# Side chain by side chain: a minibinder for a Uma2 family endonuclease

The target is a Uma2 family endonuclease from Cyanobacteriota.

Target sequence: MVVAAESELLSFEEYCQLGDSDCRYELFNGALRLMNPPSVDRFFIAKFLEQLFEVEIQRVQRPWTCFQGVGVRTGVRKSRIPDLSVVSLDSALELWGKSAVFETPPFLVVEIVSPNSATDDYHAKRSEYGSIEIPEYWIVDPSETTVMVLLLEQGFYEEAVYKGDESISSVMFPELNMTANQILTVGGRFQQ

Starting minibinder: SAIEELEKTIREVEELIENQKKLVKLYKGAQYGIVYPKQLEFMKEELAKMRAKLKRMKAEAAAQ

Every structure here is computed, and the effect of each substitution is inferred from a predicted interface score rather than measured.

## Phenylalanine in place of Tyr36

Problem: Does the binder's second helix need the hydroxyl of Tyr36?

Solution: The mutant scores about the same, so the starting design remains the running best. Either ring rests against the target's Phe48, and phenylalanine also reaches target Gln182. In this background, the ring alone seems sufficient.

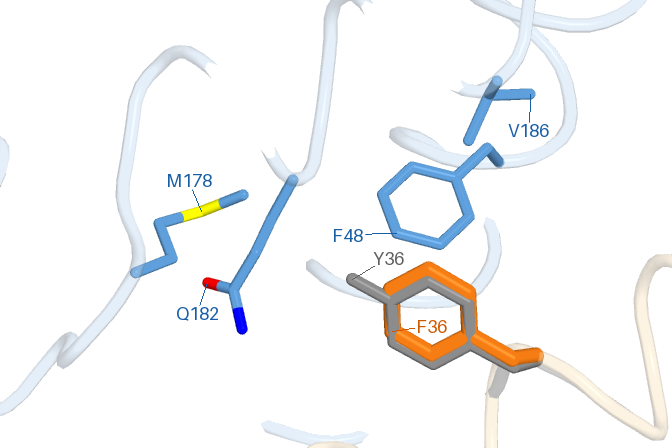
Phenylalanine in place of Tyr36 near target Phe48 and Gln182, with the old side chain gray, the new one orange and target residues blue. Only one of the repeated predictions is pictured each time, with dashes for its possible hydrogen bonds; the text goes by what most predictions agree on, which may be fewer bonds.

## Phenylalanine in place of Leu16

Problem: What does phenylalanine do at position 16, in the first helix?

Solution: It is predicted to destabilize the complex greatly. Like leucine, it contacts the target's Phe44 and Gly187, and it adds Asp41 and Gly188. Extra contact need not mean better fit: the rigid ring may crowd this site.

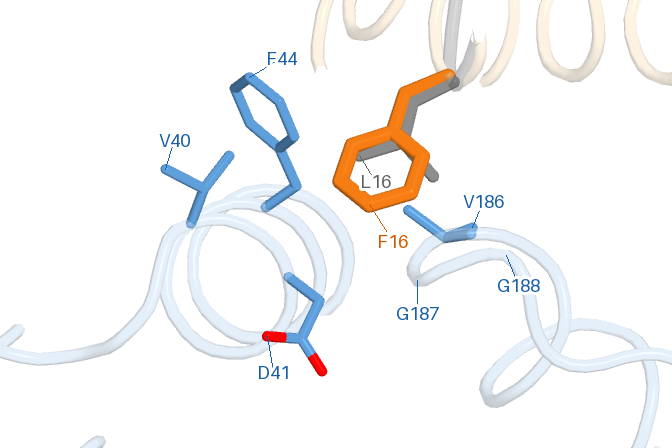
Phenylalanine in place of Leu16, among target Asp41, Phe44, Gly187 and Gly188.

## Asparagine in place of Leu16, valine in place of Leu23

Problem: How does the first helix fare with one leucine made polar and another shortened?

Solution: Predicted affinity is much lower. The binder shifts, and neither new residue keeps steady contact with the target. Losing leucine's nonpolar surface against target Phe44 is a plausible cause, though valine, which favors helices less than leucine does, may share the blame.

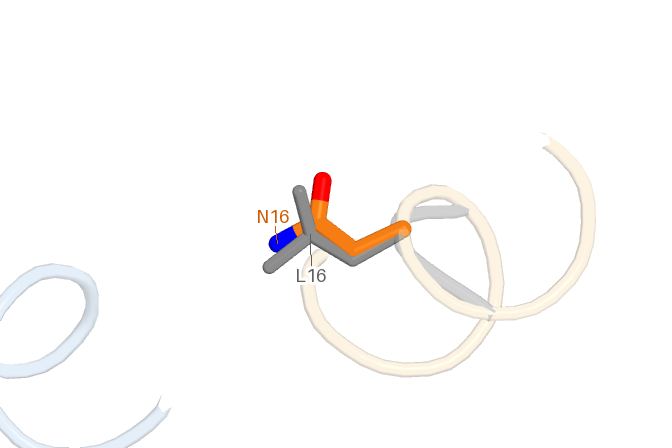
Asparagine in place of Leu16, with the old binder overlaid on the new pose and no target residue near enough to draw.

## Threonine in place of Leu16, histidine in place of Tyr27

Problem: What follows from these two substitutions in the first helix?

Solution: The mutant is far inferior by the score, and its placement on the target is uncertain. It gives up both the leucine against target Phe44 and the tyrosine against target Gln182. Their effects cannot be separated, but the result fits a site that prefers leucine's size and oily character at position 16.

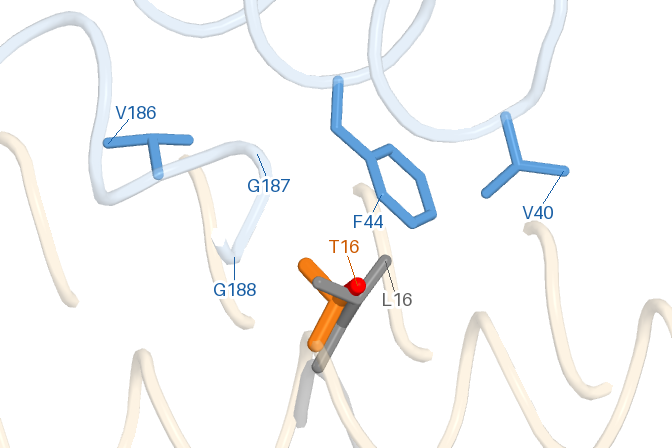
Threonine in place of Leu16, overlaid on the earlier pose near target Val40, Phe44 and Gly187.

## Lysine in place of Glu14

Problem: Does reversing a charge in the first helix matter?

Solution: The substitution is computed to be favorable, and this mutant becomes the running best. Neither side chain has steady contact with the target, so direct contacts do not explain the gain. Elsewhere, binder Leu23 settles against target Val186 and binder Tyr36 gains a hydrogen bond to the backbone of target Gln182, while a few other contacts disappear.

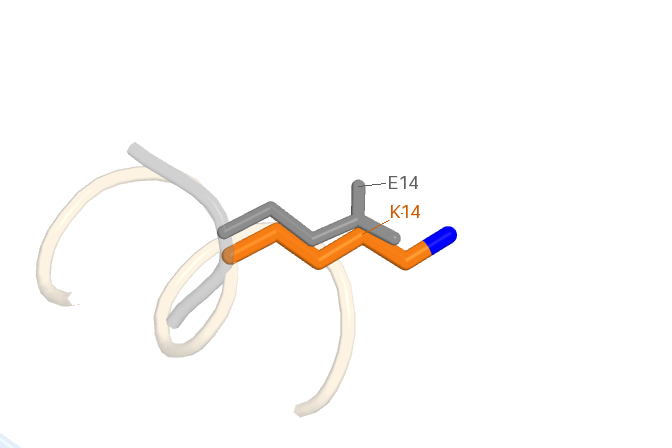
Lysine in place of Glu14, with no target residue close enough to show.

## Valine in place of Ile34

Problem: What happens when position 34, in the second helix, loses one carbon?

Solution: Predicted affinity is essentially unchanged, and the running best keeps isoleucine. Neither residue consistently touches the target, which probably explains the tolerance. Binder Gln31 regains a hydrogen bond to target Asn177 without evident benefit.

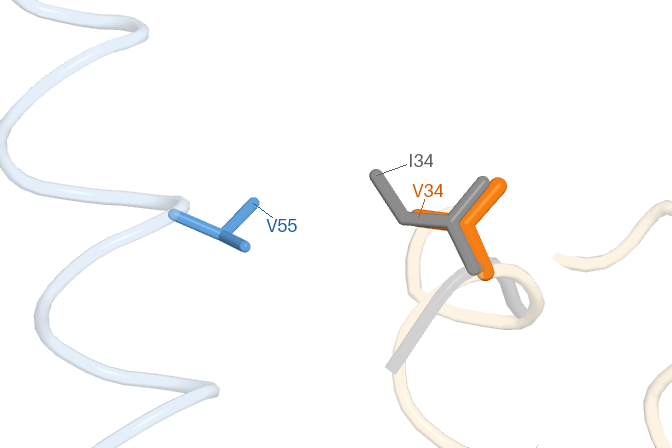
Valine in place of Ile34, near target Val55.

## Aspartate in place of Val13, tyrosine in place of Phe42

Problem: Can the binder take a new charge in its first helix and a hydroxyl in its second?

Solution: The pair is expected to hurt badly, and no reliable binding position emerges. Val13 had leaned on the target's Val40 and Phe44, and Phe42 on its Phe43, Phe44 and Lys47. Burying polar groups against these largely nonpolar surfaces could be costly at either position.

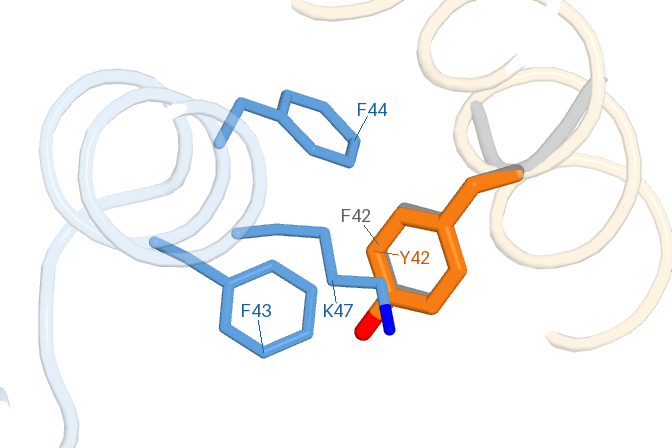
Tyrosine in place of Phe42, overlaid on the earlier pose beside target Phe43, Phe44 and Lys47.

## Threonine in place of Leu23, methionine in place of Val35

Problem: What comes of a shorter side chain in the first helix and a longer one in the second?

Solution: The mutant is inferior by the score and adopts a different pose. Position 23 loses the target's Thr185 and Val186. Position 35 leaves target Phe48, Gln51, Leu52 and Val55 for Thr74, Gly75 and Ile132. Either substitution may have spoiled the original fit.

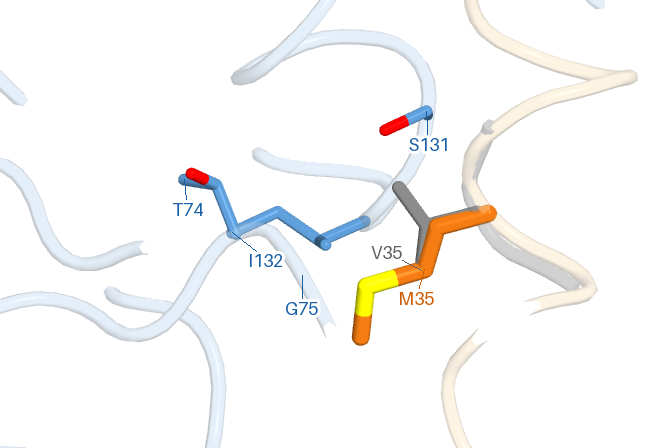
Methionine in place of Val35 near target Thr74, Gly75 and Ile132, with the old binder overlaid on the new pose.

## Alanine in place of Val13, leucine in place of Gln39

Problem: What if the first helix carries a smaller residue and the second a more hydrophobic one?

Solution: The pair is predicted to stabilize the complex, and both substitutions join Lys14 in the running best. Gln39 had hydrogen bonded to target Gln51 and the backbone of target Phe44 and Phe48. Leucine instead nestles among the target's Lys47, Phe48 and Val186, while its backbone bonds to Gln51. Ala13 only grazes target Val40 and Phe44, but binder Thr9 now reaches Val40.

Leucine may suit its oily surroundings better, and alanine may let the helix settle closer. Neither can be credited alone.

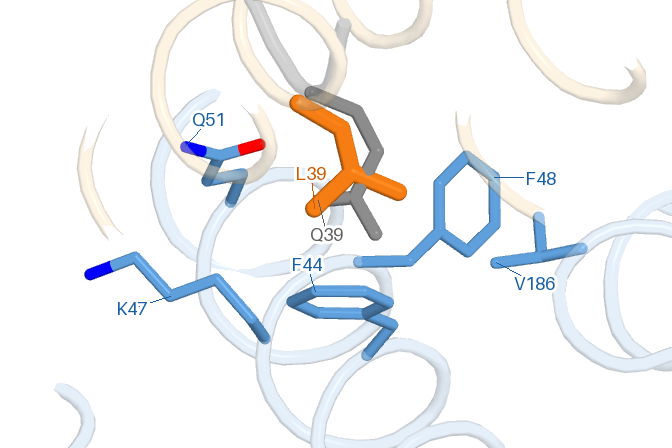
Leucine in place of Gln39, surrounded by target Phe44, Lys47, Phe48, Gln51 and Val186.

## Tyrosine in place of Lys38, arginine in place of Phe42

Problem: Can a ring and a positive charge trade places along the second helix?

Solution: The exchange is computed to be highly unfavorable. Tyr38 touches target Gln51 as lysine did, but Arg42 loses target Phe43 and Phe44, retaining only the like-charged Lys47. Binder Leu39 also loses its backbone bond to Gln51. The missing aromatic contact is the likelier cause, though it is not isolated.

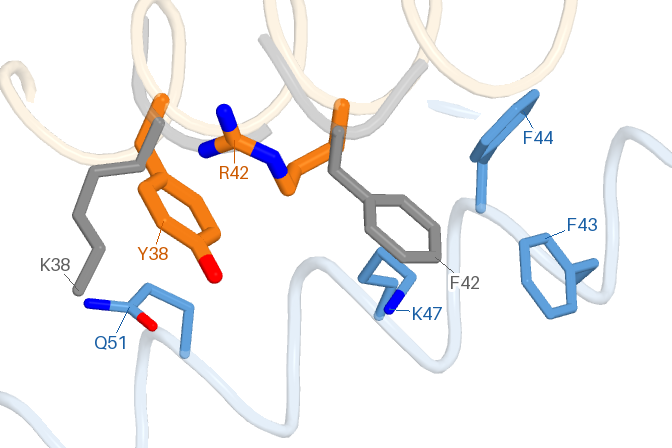
Arginine in place of Phe42 and tyrosine in place of Lys38, with target Phe43, Phe44, Lys47 and Gln51.

## Alanine in place of Leu23

Problem: Is a methyl group enough at position 23?

Solution: Predicted affinity is lower. Leucine lies against the target's Thr185 and Val186, whereas alanine just brushes Thr185. Alanine suits helices well, so lost reach is the likely reason, consistent with the shorter valine and threonine also losing contact here.

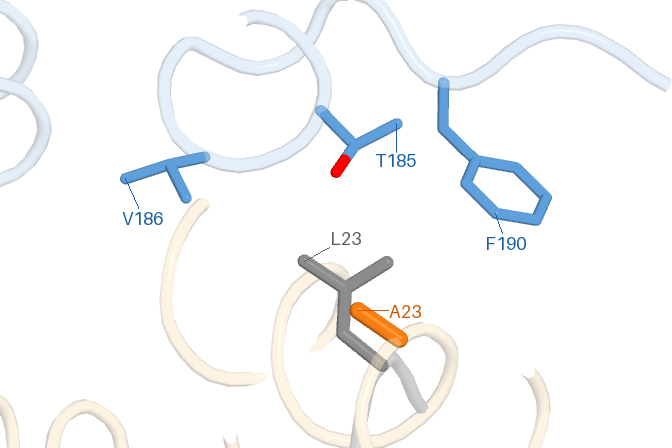
Alanine in place of Leu23, beside target Thr185, Val186 and Phe190.

## Phenylalanine in place of Ala13, glutamine in place of Glu46

Problem: What results from adding bulk to the first helix and removing a charge from the second?

Solution: This combination is expected to hurt severely. Phe13 presses against target Val40 and Phe44, but Gln46 keeps only a trace of glutamate's contact with target Phe43 and Phe44. Binder Thr9, Leu16 and Tyr36 lose interactions too. The ring may wedge the partners apart, although glutamine could also contribute.

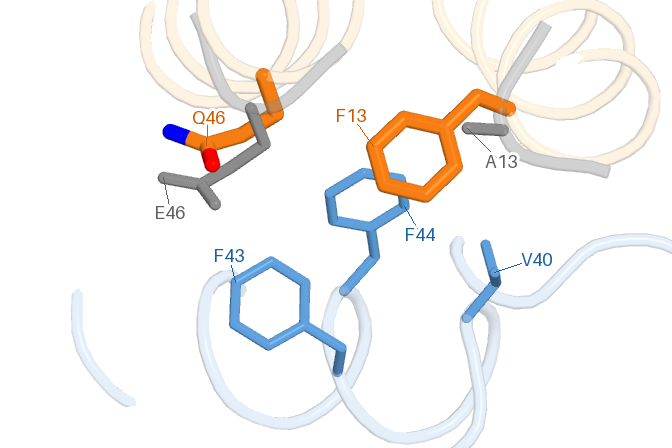
Phenylalanine in place of Ala13 and glutamine in place of Glu46, with target Val40, Phe43 and Phe44.

## Lysine in place of Val35

Problem: How does the second helix respond to lysine at position 35?

Solution: The mutant is far inferior by the score, with no dependable placement on the target. Valine sits among the target's Phe48, Gln51, Leu52 and Val55. This mostly nonpolar hollow probably cannot accommodate a long, charged side chain, and length may have troubled methionine too.

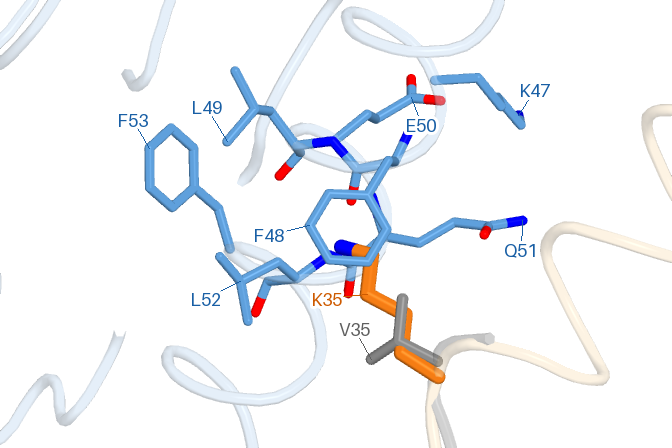
Lysine in place of Val35, overlaid on the earlier pose near target Phe48, Gln51 and Leu52.

## Histidine in place of Asn19, asparagine in place of Tyr32

Problem: What do a ring added to the first helix and one removed from the loop do together?

Solution: They are computed to be about neutral, and the running best stands. His19 keeps the hydrogen bond to target Thr185's backbone and adds one to its side chain, but loses target Phe190. Asn32 retains target Leu52 and Met178 while giving up tyrosine's bonds to Glu56 and Asn177. New contacts, including a bond from binder Gln31 to target Glu175's backbone, may compensate.

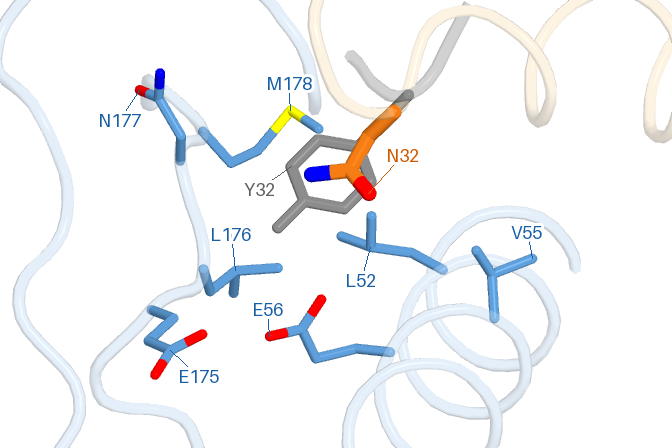
Asparagine in place of Tyr32, near target Leu52, Glu56, Asn177 and Met178.

## Proline in place of Ala13, tyrosine in place of Phe42

Problem: How does proline in the first helix combine with tyrosine in the second?

Solution: Predicted affinity falls sharply. Tyr42 preserves phenylalanine's contacts with target Phe43, Phe44 and Lys47. Pro13 touches target Val40, binder Thr9 loses that contact, and binder Glu12 approaches the like-charged target Asp41. Proline may distort the helix, but tyrosine is not cleared, since both mutants carrying it fare poorly.

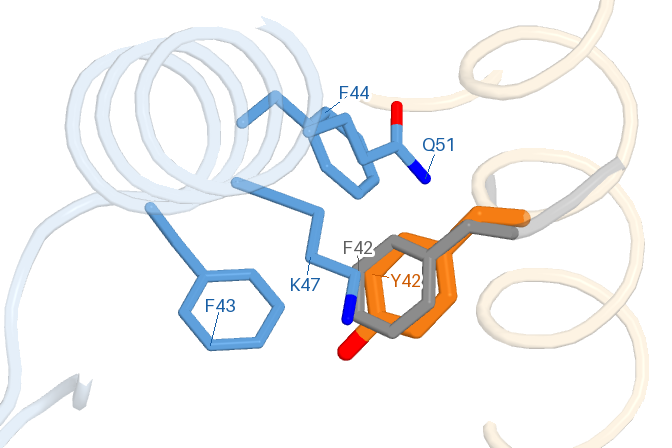
Tyrosine in place of Phe42, against target Phe43, Phe44 and Lys47.

## Histidine in place of Asn19, phenylalanine in place of Tyr36

Problem: What happens when these two substitutions, each seen in a neutral mutant, come together?

Solution: They are predicted to destabilize the complex, so neither is kept. His19 again trades target Phe190 for another bond to Thr185. Phe36 stays against target Phe48 but cannot bond to Gln182's backbone. The starting design lacked that bond, so the hydroxyl may matter more now, though histidine could also be responsible.

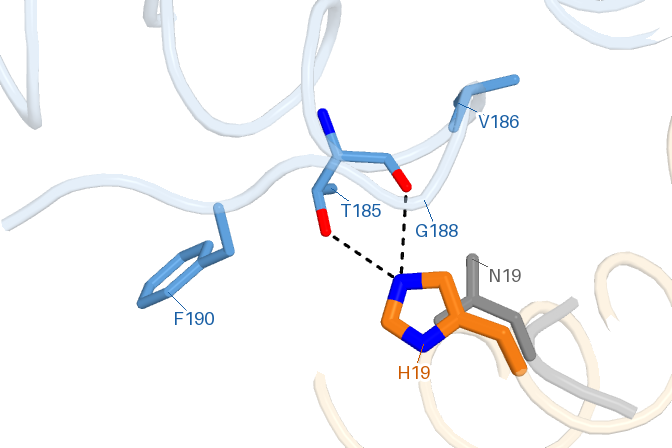
Histidine in place of Asn19, near target Thr185 and Phe190.

## The overall best design

The best design carries alanine in place of Val13, lysine in place of Glu14 and leucine in place of Gln39. It is far superior to the start by the score, and its interface is predicted with confidence.

Final sequence: SAIEELEKTIREAKELIENQKKLVKLYKGAQYGIVYPKLLEFMKEELAKMRAKLKRMKAEAAAQ

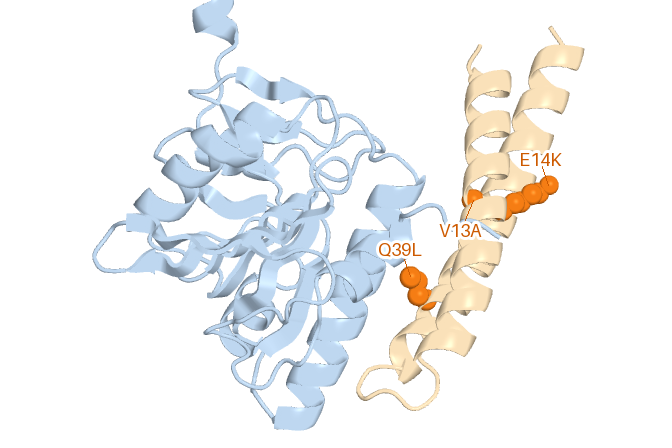
The whole final complex, with the target pale blue, the binder pale orange and the substituted side chains as orange spheres.

## What this target wants from a binder

The predictions favor closely fitted nonpolar side chains around the target's Phe44, Phe48 and Val186. On the binder, the evidence is clearest for leucine at 16, leucine's reach at 23 and compact valine at 35. Paired substitutions also support phenylalanine at 42, and leucine at 39 together with alanine at 13. Binder Met43 and Glu46 help cover target Phe44, though neither is tested alone.

Around this core, the favored design bonds to the target's backbone through Asn19, Tyr32 and Tyr36, although Tyr32 appears replaceable alongside His19. Lysine is preferred to glutamate at 14, for reasons the contacts leave open.

The predictions argue against extra bulk at 16, a shorter side chain at 23 and lysine at 35. With less certainty, they also disfavor polar residues at 16, tyrosine or arginine at 42, and aspartate, phenylalanine or proline at 13.